Q: A lone tryptophan stands out in the site this nanobody is modelled against, on a bacterial Rieske domain-containing protein.

The target sequence is: MQGWIDVGPADLIEGELRGLEVGERLVLLARYQGRITAMDDSCNHAGCLLSGGWMHEKKGAVVCPCHEYAFELGTGRNVTYPRLCDDQAAFEVRIERGRVMIHIPPE

The starting nanobody is: EVQLLESGGGEVQPGGSLRLSCAASGFDLRVLMMSWYRQAPGKQREWVSTINYGNETFYAESVKGRFTISRDNAKNTLYLQMSSLRAEDTAVYYCAKLFKYPEGDISIYIPYWGQGTLVTVKP

Computed backbone of the complex, before any changes:
Amino acid sequence: MQGWIDVGPADLIEGELRGLEVGERLVLLARYQGRITAMDDSCNHAGCLLSGGWMHEKKGAVVCPCHEYAFELGTGRNVTYPRLCDDQAAFEVRIERGRVMIHIPPE
Amino acid sequence: EVQLLESGGGEVQPGGSLRLSCAASGFDLRVLMMSWYRQAPGKQREWVSTINYGNETFYAESVKGRFTISRDNAKNTLYLQMSSLRAEDTAVYYCAKLFKYPEGDISIYIPYWGQGTLVTVKP
């Protein structure tokens, strides 16, 4: 698949956050309600890594450990009020032959 | 092998102070972020404070102005200076360090948790 990157085995357990450095890109993987999702790992507010934060299971969001901004899993939408930073870029995820494939658009 | 060793917990009166330490042993670590979390009885673990790669510090609103996070990179040790302690600060305090772990052509960032140190602020 053009533009798709194999980023390792699909072995995340429920609730796990896993940060990845792929080339110069920082990606957060998370498993929530059986789905693996991907977004930019660098929080848009202060650049802290979301993979060092935690999952808010009721909101279905990852929470940044620097200012507690929360970003919806699957979409990257900033669900924190007041909204003082942009959404995280979200990436499409497919599981192929036990591997996590993510689509990172060229830039 | 990596171990995270918290210390400095104990019993204090309201208004008292404690300093918590979290030392890593087993290898020289390059960390991007280090954090403190706490878990009070019957509650979910909550974030307390973070120090990032650039030594910027961040605090939960409930502890801002009373707690100070710091680290000594030469000793690979994280500190939490707690002052003006209140009964609601009673909890087991955990440190977390984000480790970069190379795997082939990618690197994985995995949080490591300590076993915790109990802080009890008397009523």
């Amino acid at each position: 698949m053009q533009g798709w990157i194999d980023v390792g085995p699909a072995d995340l357990i429920e609730g796990e956050l896993r940060g990845l450095e792929v080339g110069e890109r920082l990606v957060l993987l998370a498993r929530y309600q059986g789905r693996i999702t991907a977004m930019d790992d660098s929080c848009n507010h202060a650049g802290c890594l979301l993979s060092g934060g935690w999952m808010h299971e009721k909101k279905g969001a990852v929470v940044c450990p620097c200012h507690e901004y929360a970003f919806e899993l699957g979409t990257g939408r900033n669900v924190t009020y007041p909204r003082l930073c942009d959404d995280q870029a979200a990436f499409e995820v497919r599981i192929e032959r036990g591997r996590v494939m993510i689509h990172i658009p060229p830039e | 092998e990596v171990q995270l060793l918290e210390s400095g917990g104990g019993e204090v009166q309201p208004g008292g102070s404690l300093r918590l330490s979290c030392a890593a042993s087993g290898f020289d670590l390059r960390v991007l972020m280090m954090s403190w979390y706490r878990q009070a009885p019957g509650k979910q673990r909550e974030w307390v404070s973070t120090i990032n790669y650039g030594n910027e510090t961040f605090y939960a609103e409930s502890v801002k102005g009373r707690f100070t996070i710091s680290r000594d990179n030469a000793k690979n040790t994280l500190y939490l200076q707690m002052s003006s302690l209140r009964a609601e600060d009673t909890a087991v305090y955990y440190c977390a360090k984000l480790f970069k772990y190379p795997e082939g052509d990618i690197s994985i960032y995995i949080p490591y948790w300590g076993q915790g140190t109990l802080v009890t602020v008397k009523p």

How do they meet?

A: Every structure and outcome here is a computed prediction, with no binding measurements behind it. Numbering is sequential along each chain, with no antibody scheme applied. That tryptophan, target Trp54, lies against the binder's framework residues Tyr37 and Trp47. Of the binder's three binding loops, CDR1 and CDR2 cover the target loops around Leu49 and Cys66, while CDR3 pairs backbone to backbone with the target strand carrying Gly19 and Glu21. Each mutant is compared with the reference, the best design so far, initially this nanobody.

Q: Does S107K+Y109V give the target a stronger partner than the reference?

A: No, a far weaker one is predicted. In the reference's CDR3, Ser107 and Tyr109 make backbone hydrogen bonds to target Glu21 and Gly19, respectively. The tyrosine also hydrogen-bonds to target Glu21 and rests against Leu20 and Leu49. Valine may be too short to fill that space, but the mutant has no reliable placement, and either replacement could be responsible.

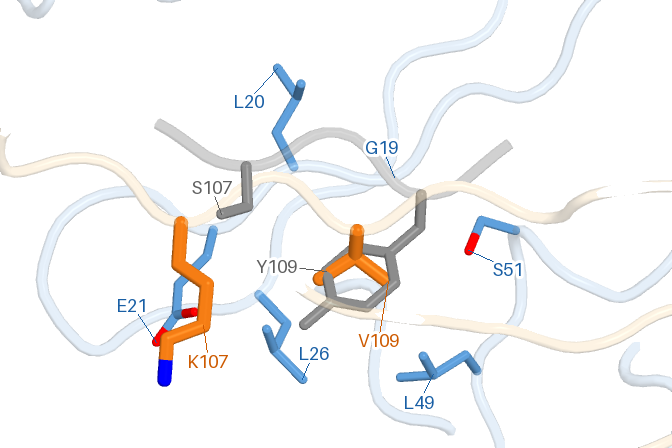
Y109V and S107K near target Gly19, Leu20, Glu21 and Leu49, with old side chains gray, new ones orange and target residues blue. Here and below, any dashes link polar atoms that lie close in one sampled model; some don't hold up in repeat predictions, and the text doesn't count them.

Q: Would ordering L32Y+F58D+K100R give me a better binder?

A: No, the prediction is a much worse binder, with no settled position. In the reference, CDR1's Leu32 touches target Leu49, CDR2's Phe58 covers target Ala46, Cys48, Cys66 and His67, and CDR3's Lys100 forms a salt bridge with target Glu21. Arginine keeps the charge, so trading a ring for a small acid looks like the harshest change.

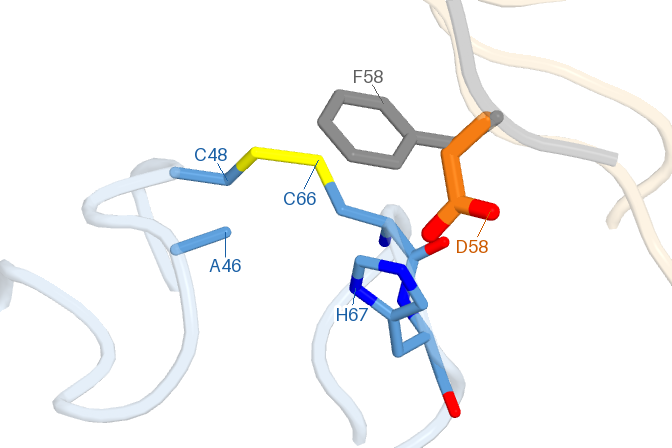
F58D overlaid on the reference pose, beside target Ala46, Cys48, Cys66 and His67.

Q: What does F58D+S107T do to affinity?

A: It lowers predicted affinity sharply, leaving the new contacts uncertain. Aspartate again brings charge to the largely nonpolar patch under binder Phe58, while threonine adds a branch beside the paired backbone at 107. Either could hurt.

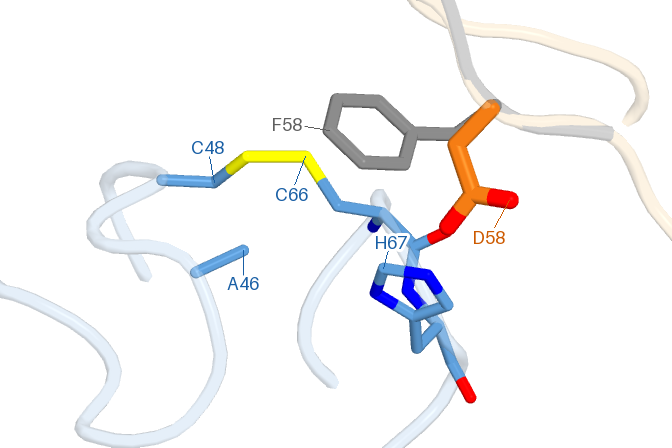
F58D superimposed on the reference pose, with target Cys48, Cys66 and His67.

Q: Is S107T+Y109F something I'd regret ordering?

A: Probably; modelled binding gets far worse. CDR3 only gains a methyl group and loses a hydroxyl, and its backbone bonds to target Glu21 and Gly19 could in principle survive. Yet no dependable complex emerges, and the contacts don't explain so large a loss.

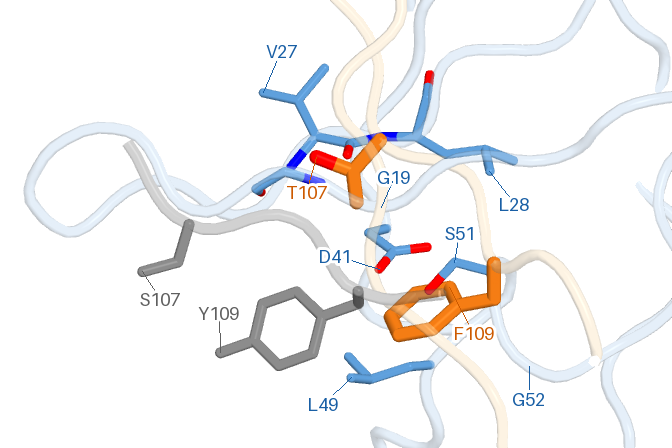
Y109F and S107T laid onto the reference pose, near target Gly19, Leu20 and Leu49.

Q: Is this binder improved by S35G+I106L+Y109R?

A: It appears not; computed binding worsens greatly, and the docking is unclear. In the reference, CDR1's Ser35 grazes target Pro65, and CDR3's Ile106 leans on target Val7 and Val22. Leucine stays hydrophobic, but arginine puts a charge where the binder's tyrosine meets target leucines, plausibly a poor match.

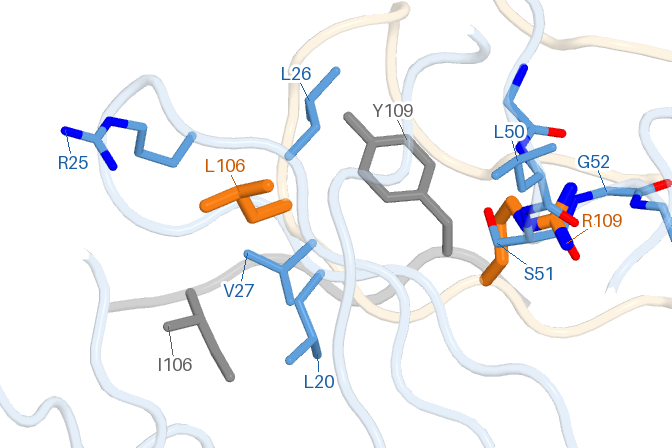
Y109R and I106L overlaid on the reference pose, near target Leu20, Leu26 and Leu49.

Q: How does L32Y+S107T+P111S affect the thermodynamic favourability of binding?

A: It is predicted to go down steeply, with no trustworthy arrangement. CDR3's Pro111 only brushes target Leu17 and Ser51, though losing it may loosen the loop. Tyrosine at binder position 32 could crowd target Leu49, and S107T again alters a residue that pairs with the target strand.

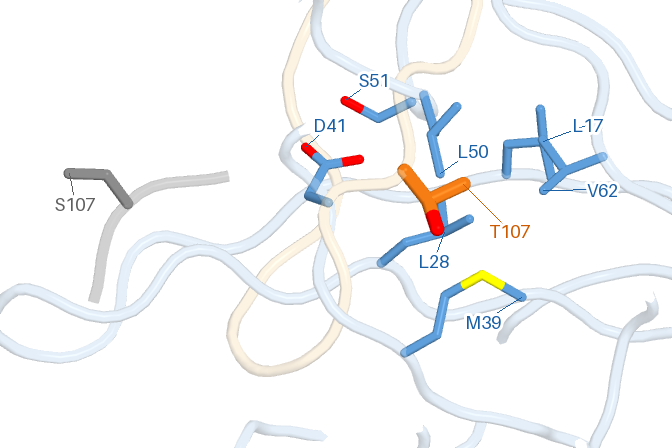
S107T superimposed on the reference pose, with target Leu17, Leu28 and Ser51.

Q: Could you check whether L32V+F58D makes a stronger partner?

A: It makes a much weaker one in the model, which cannot place it securely. Valine shortens the binder's reach toward target Leu49, and aspartate removes the ring over target Cys48 and Cys66. F58D is a recurring suspect, though it has not appeared alone.

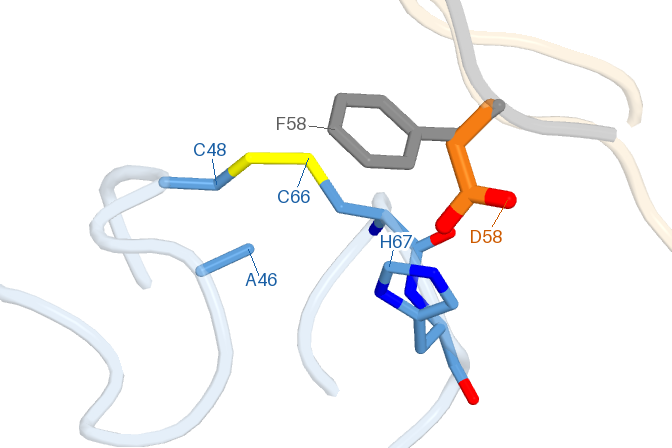
F58D laid onto the reference pose, against target Ala46, Cys48, Cys66 and His67.

Q: Would S35R+S107R+P111L be a better binder than I have now?

A: No, a far worse one is expected. Two small binder serines, one near target Pro65 and one paired with target Glu21, become long, charged arginines, and CDR3 loses a rigid proline. Crowding is plausible, but the modelled complex is too uncertain to show it.

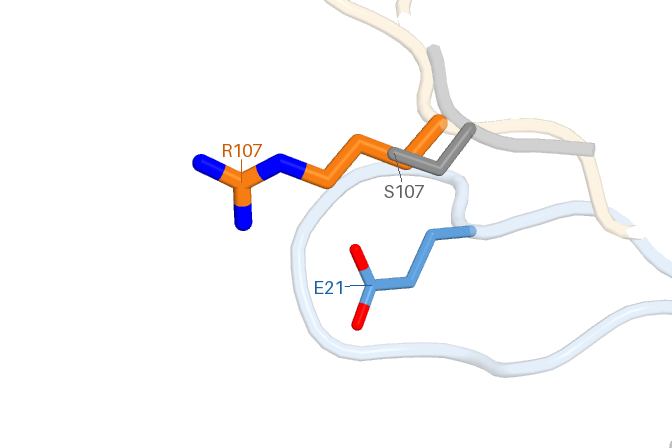
S107R beside target Glu21.

Q: What happens to affinity with F58V+Y109H?

A: Predicted affinity drops heavily, and no clear binding mode remains. The binder's ring over target Cys48 and Cys66 disappears, while the one against target Leu20 and Leu49 becomes smaller and more polar. Both patches probably lose hydrophobic cover.

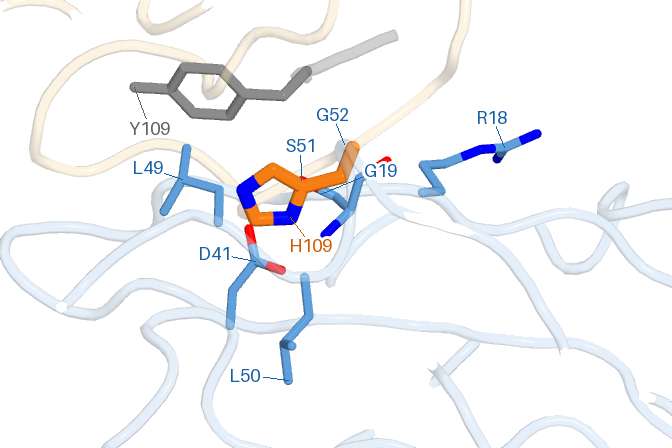
Y109H overlaid on the reference pose, near target Arg18, Gly19 and Leu49.

Q: Would I regret K100N+Y109H, binding-wise?

A: Probably; computed binding is much worse. Neutral asparagine cannot reproduce the salt bridge from binder Lys100 to target Glu21, and histidine may not replace Tyr109's hydrogen bond to that same glutamate. With the mutant's position unresolved, this remains inference.

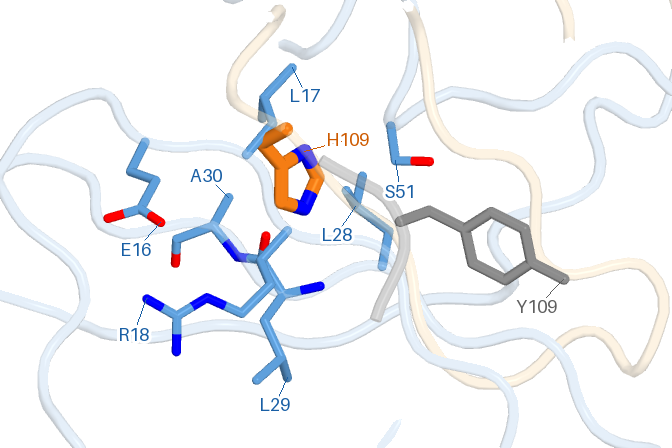
Y109H superimposed on the reference pose, near target Glu16, Leu17 and Arg18.

Q: Does L32W+L98Y+Y109S improve the binder?

A: Apparently not; predicted binding worsens severely, without a convincing fit. Binder Leu32, CDR3's Leu98 and Tyr109 all converge on target Leu49. Enlarging two and shrinking the third may crowd one side of that leucine while exposing another.

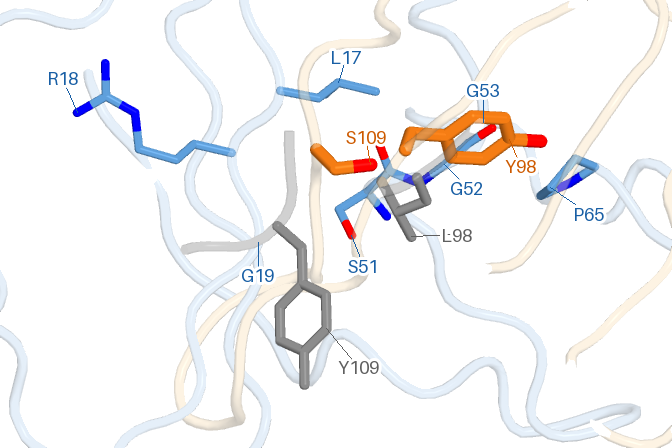
Y109S and L98Y laid onto the reference pose, near target Gly19, Ser51, Gly52 and Pro65.

Q: How is the favourability of binding affected by I106F+Y109F?

A: It goes up in the prediction, and this mutant becomes the reference. Binder Phe106 keeps target Val7 and Val22 and adds Leu20. Binder Phe109 gives up the hydrogen bond to target Glu21, but retains its packing and its backbone bond to Gly19, and reaches target Leu26. The binder's unchanged Ile108 now meets target Leu20 too.

Broader hydrophobic contact probably outweighs the lost bond, though neither replacement earns the credit alone. The earlier loss with S107T+Y109F could reflect the threonine, or a need for Phe106 alongside Phe109.

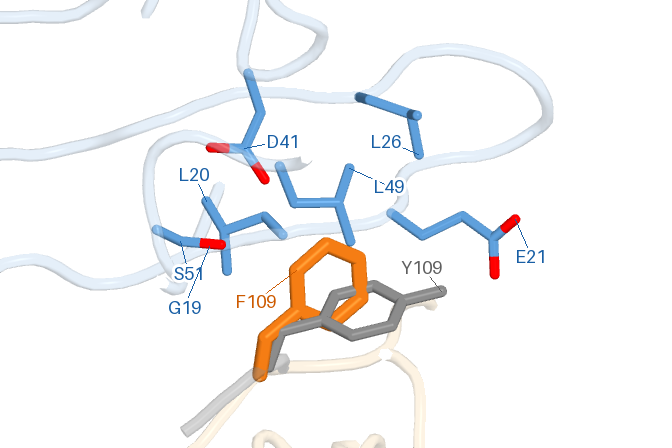
Y109F among target Gly19, Leu20, Glu21, Leu26 and Leu49.

Q: Does L98F+F106Y give the target a stronger partner than this new reference?

A: No, a far weaker one is modelled, with its placement in doubt. Binder Leu98 fits against target Leu49, Ser51 and Gly52, where a ring may be too bulky. Tyrosine at 106 brings a hydroxyl toward nonpolar target Val7, Leu20 and Val22, which could also cost something.

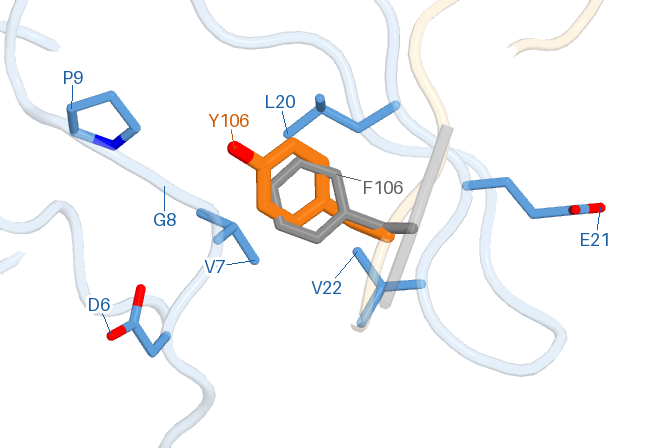
F106Y beside target Asp6, Val7, Leu20 and Val22.

Q: Would ordering T50S+S107E+F109Y get me a better binder?

A: No, a much worse one is predicted, and its contacts are unreliable. CDR2's Thr50 hydrogen-bonds to the backbone of target Pro65 and touches Cys66; serine keeps the hydroxyl but loses the methyl. Glutamate at 107 may be repelled by target Glu21. Tyr109 fits in the starting design, so it seems a less likely cause.

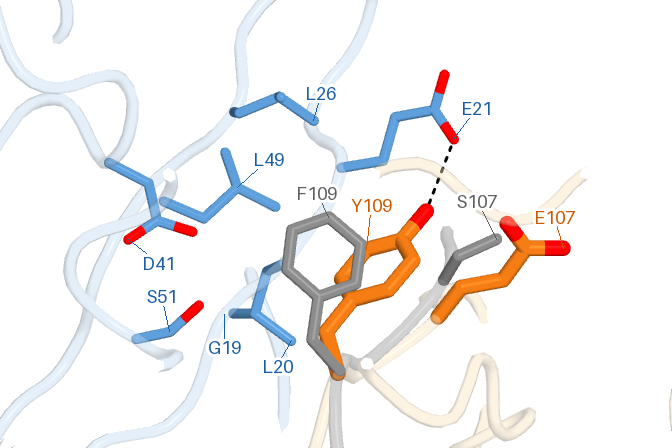
F109Y and S107E near target Gly19, Leu20, Glu21 and Leu26.

Q: What does E56L+S107T+F109M do to affinity?

A: It greatly lowers computed affinity, and the binder finds no definite seat. CDR2's Glu56 has no consistent target contact to lose, which points toward CDR3. There, threonine may disturb the strand pairing, and flexible methionine may cover target Leu20, Leu26 and Leu49 less well than a flat ring.

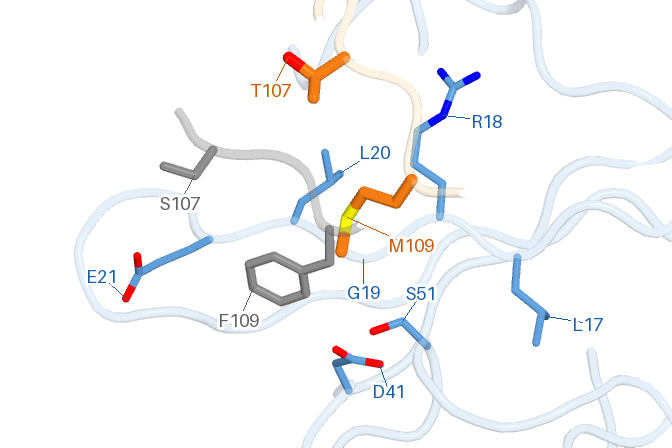
F109M and S107T overlaid on the reference pose, near target Gly19, Leu20 and Glu21.

Q: Is L32Q+F58H an order I'd regret?

A: Probably; binding is expected to be far worse. Both replacements add polarity where the binder has hydrophobic contacts, Leu32 with target Leu49 and Phe58 around target Cys48 and Cys66. Burying polar groups there may be costly, although the mutant's geometry is too doubtful to confirm it.

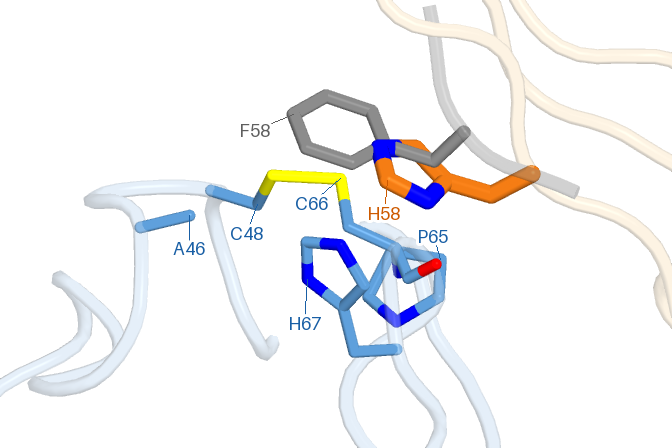
F58H beside target Ala46, Cys48, Pro65, Cys66 and His67.

Q: Is the binder improved by F58Y+S107G+F109N?

A: It appears not; modelled binding falls a long way, with no well-defined complex. Tyrosine preserves the ring at 58, so the CDR3 replacements look more disruptive. Glycine may slacken the backbone paired with target Glu21, and asparagine offers little to the target leucines around binder Phe109.

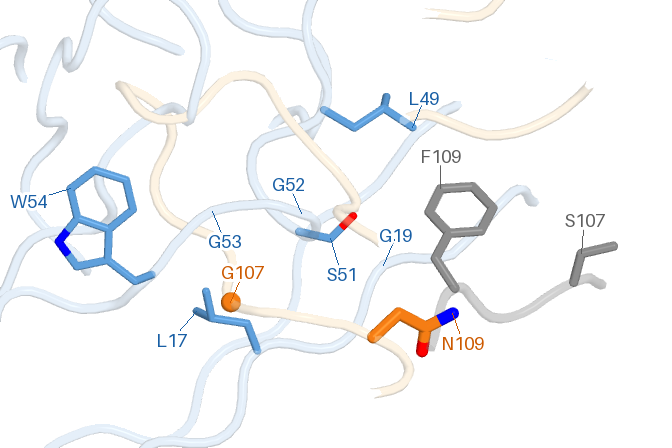
F109N and S107G superimposed on the reference pose, near target Gly19, Leu49 and Ser51.

Q: How does F58Y+I110Q+P111A affect the favourability of binding?

A: It is predicted to go up, making this mutant the reference. In CDR3, Ile110 has no lasting target contact, whereas Gln110 hydrogen-bonds to the backbone of target Leu17. Ala111 lightly touches target Ser51, where the previous reference's proline has no steady partner. Binder Tyr58 keeps target Cys48, Cys66 and His67 but loses Ala46, and binder Ile108 loses target Leu20. The new hydrogen bond, perhaps eased by removing proline, could explain the gain, but the three replacements cannot be separated.

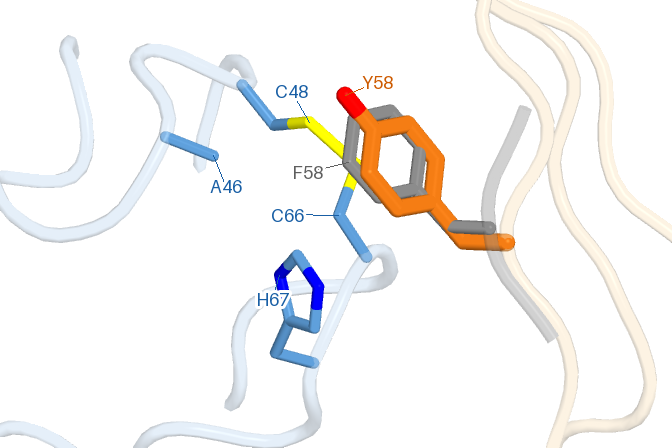
F58Y beside target Ala46, Cys48, Cys66 and His67.

Q: Which design comes out best overall?

A: The one carrying F58Y+I106F+Y109F+I110Q+P111A. It is predicted to bind far better than the start, with moderate confidence in its interface.

Its sequence is: EVQLLESGGGEVQPGGSLRLSCAASGFDLRVLMMSWYRQAPGKQREWVSTINYGNETYYAESVKGRFTISRDNAKNTLYLQMSSLRAEDTAVYYCAKLFKYPEGDFSIFQAYWGQGTLVTVKP

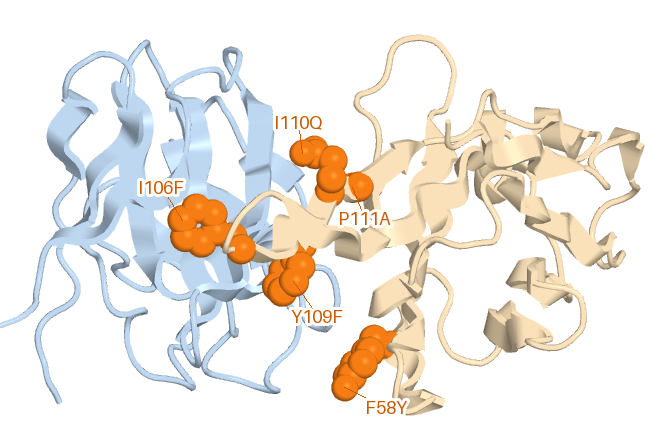
The whole final complex, with the target pale blue, the binder pale orange and side chains that differ from the start as orange spheres.

Q: What does this target want from a binder?

A: The predictions favor a CDR3 that pairs with target Glu21 and Gly19 through the backbones of Ser107 and Phe109, supported by hydrophobic rings: Phe106 over target Val7 and Val22, and Phe109 among target Leu20, Leu26 and Leu49. Polar groups flank them, with binder Lys100 meeting target Glu21 and binder Gln110 reaching the backbone of target Leu17.

Elsewhere, the favored design keeps medium-sized hydrophobic side chains, Leu32, Met33 and Leu98, around target Leu49, and phenylalanine or tyrosine at 58 suits the target cysteines. Binder Tyr37 and Trp47 cover target Trp54, while Trp47 and Thr50 hydrogen-bond to the backbone of target Pro65. Binder positions 33, 37 and 47 are never varied, so their preferences are unknown.

The predictions disfavor mutants that replace Ser107 or Leu32, enlarge Leu98, or put small, charged or strongly polar side chains at 58 or 109. Those replacements always come with others, so each warning is an inference from combinations.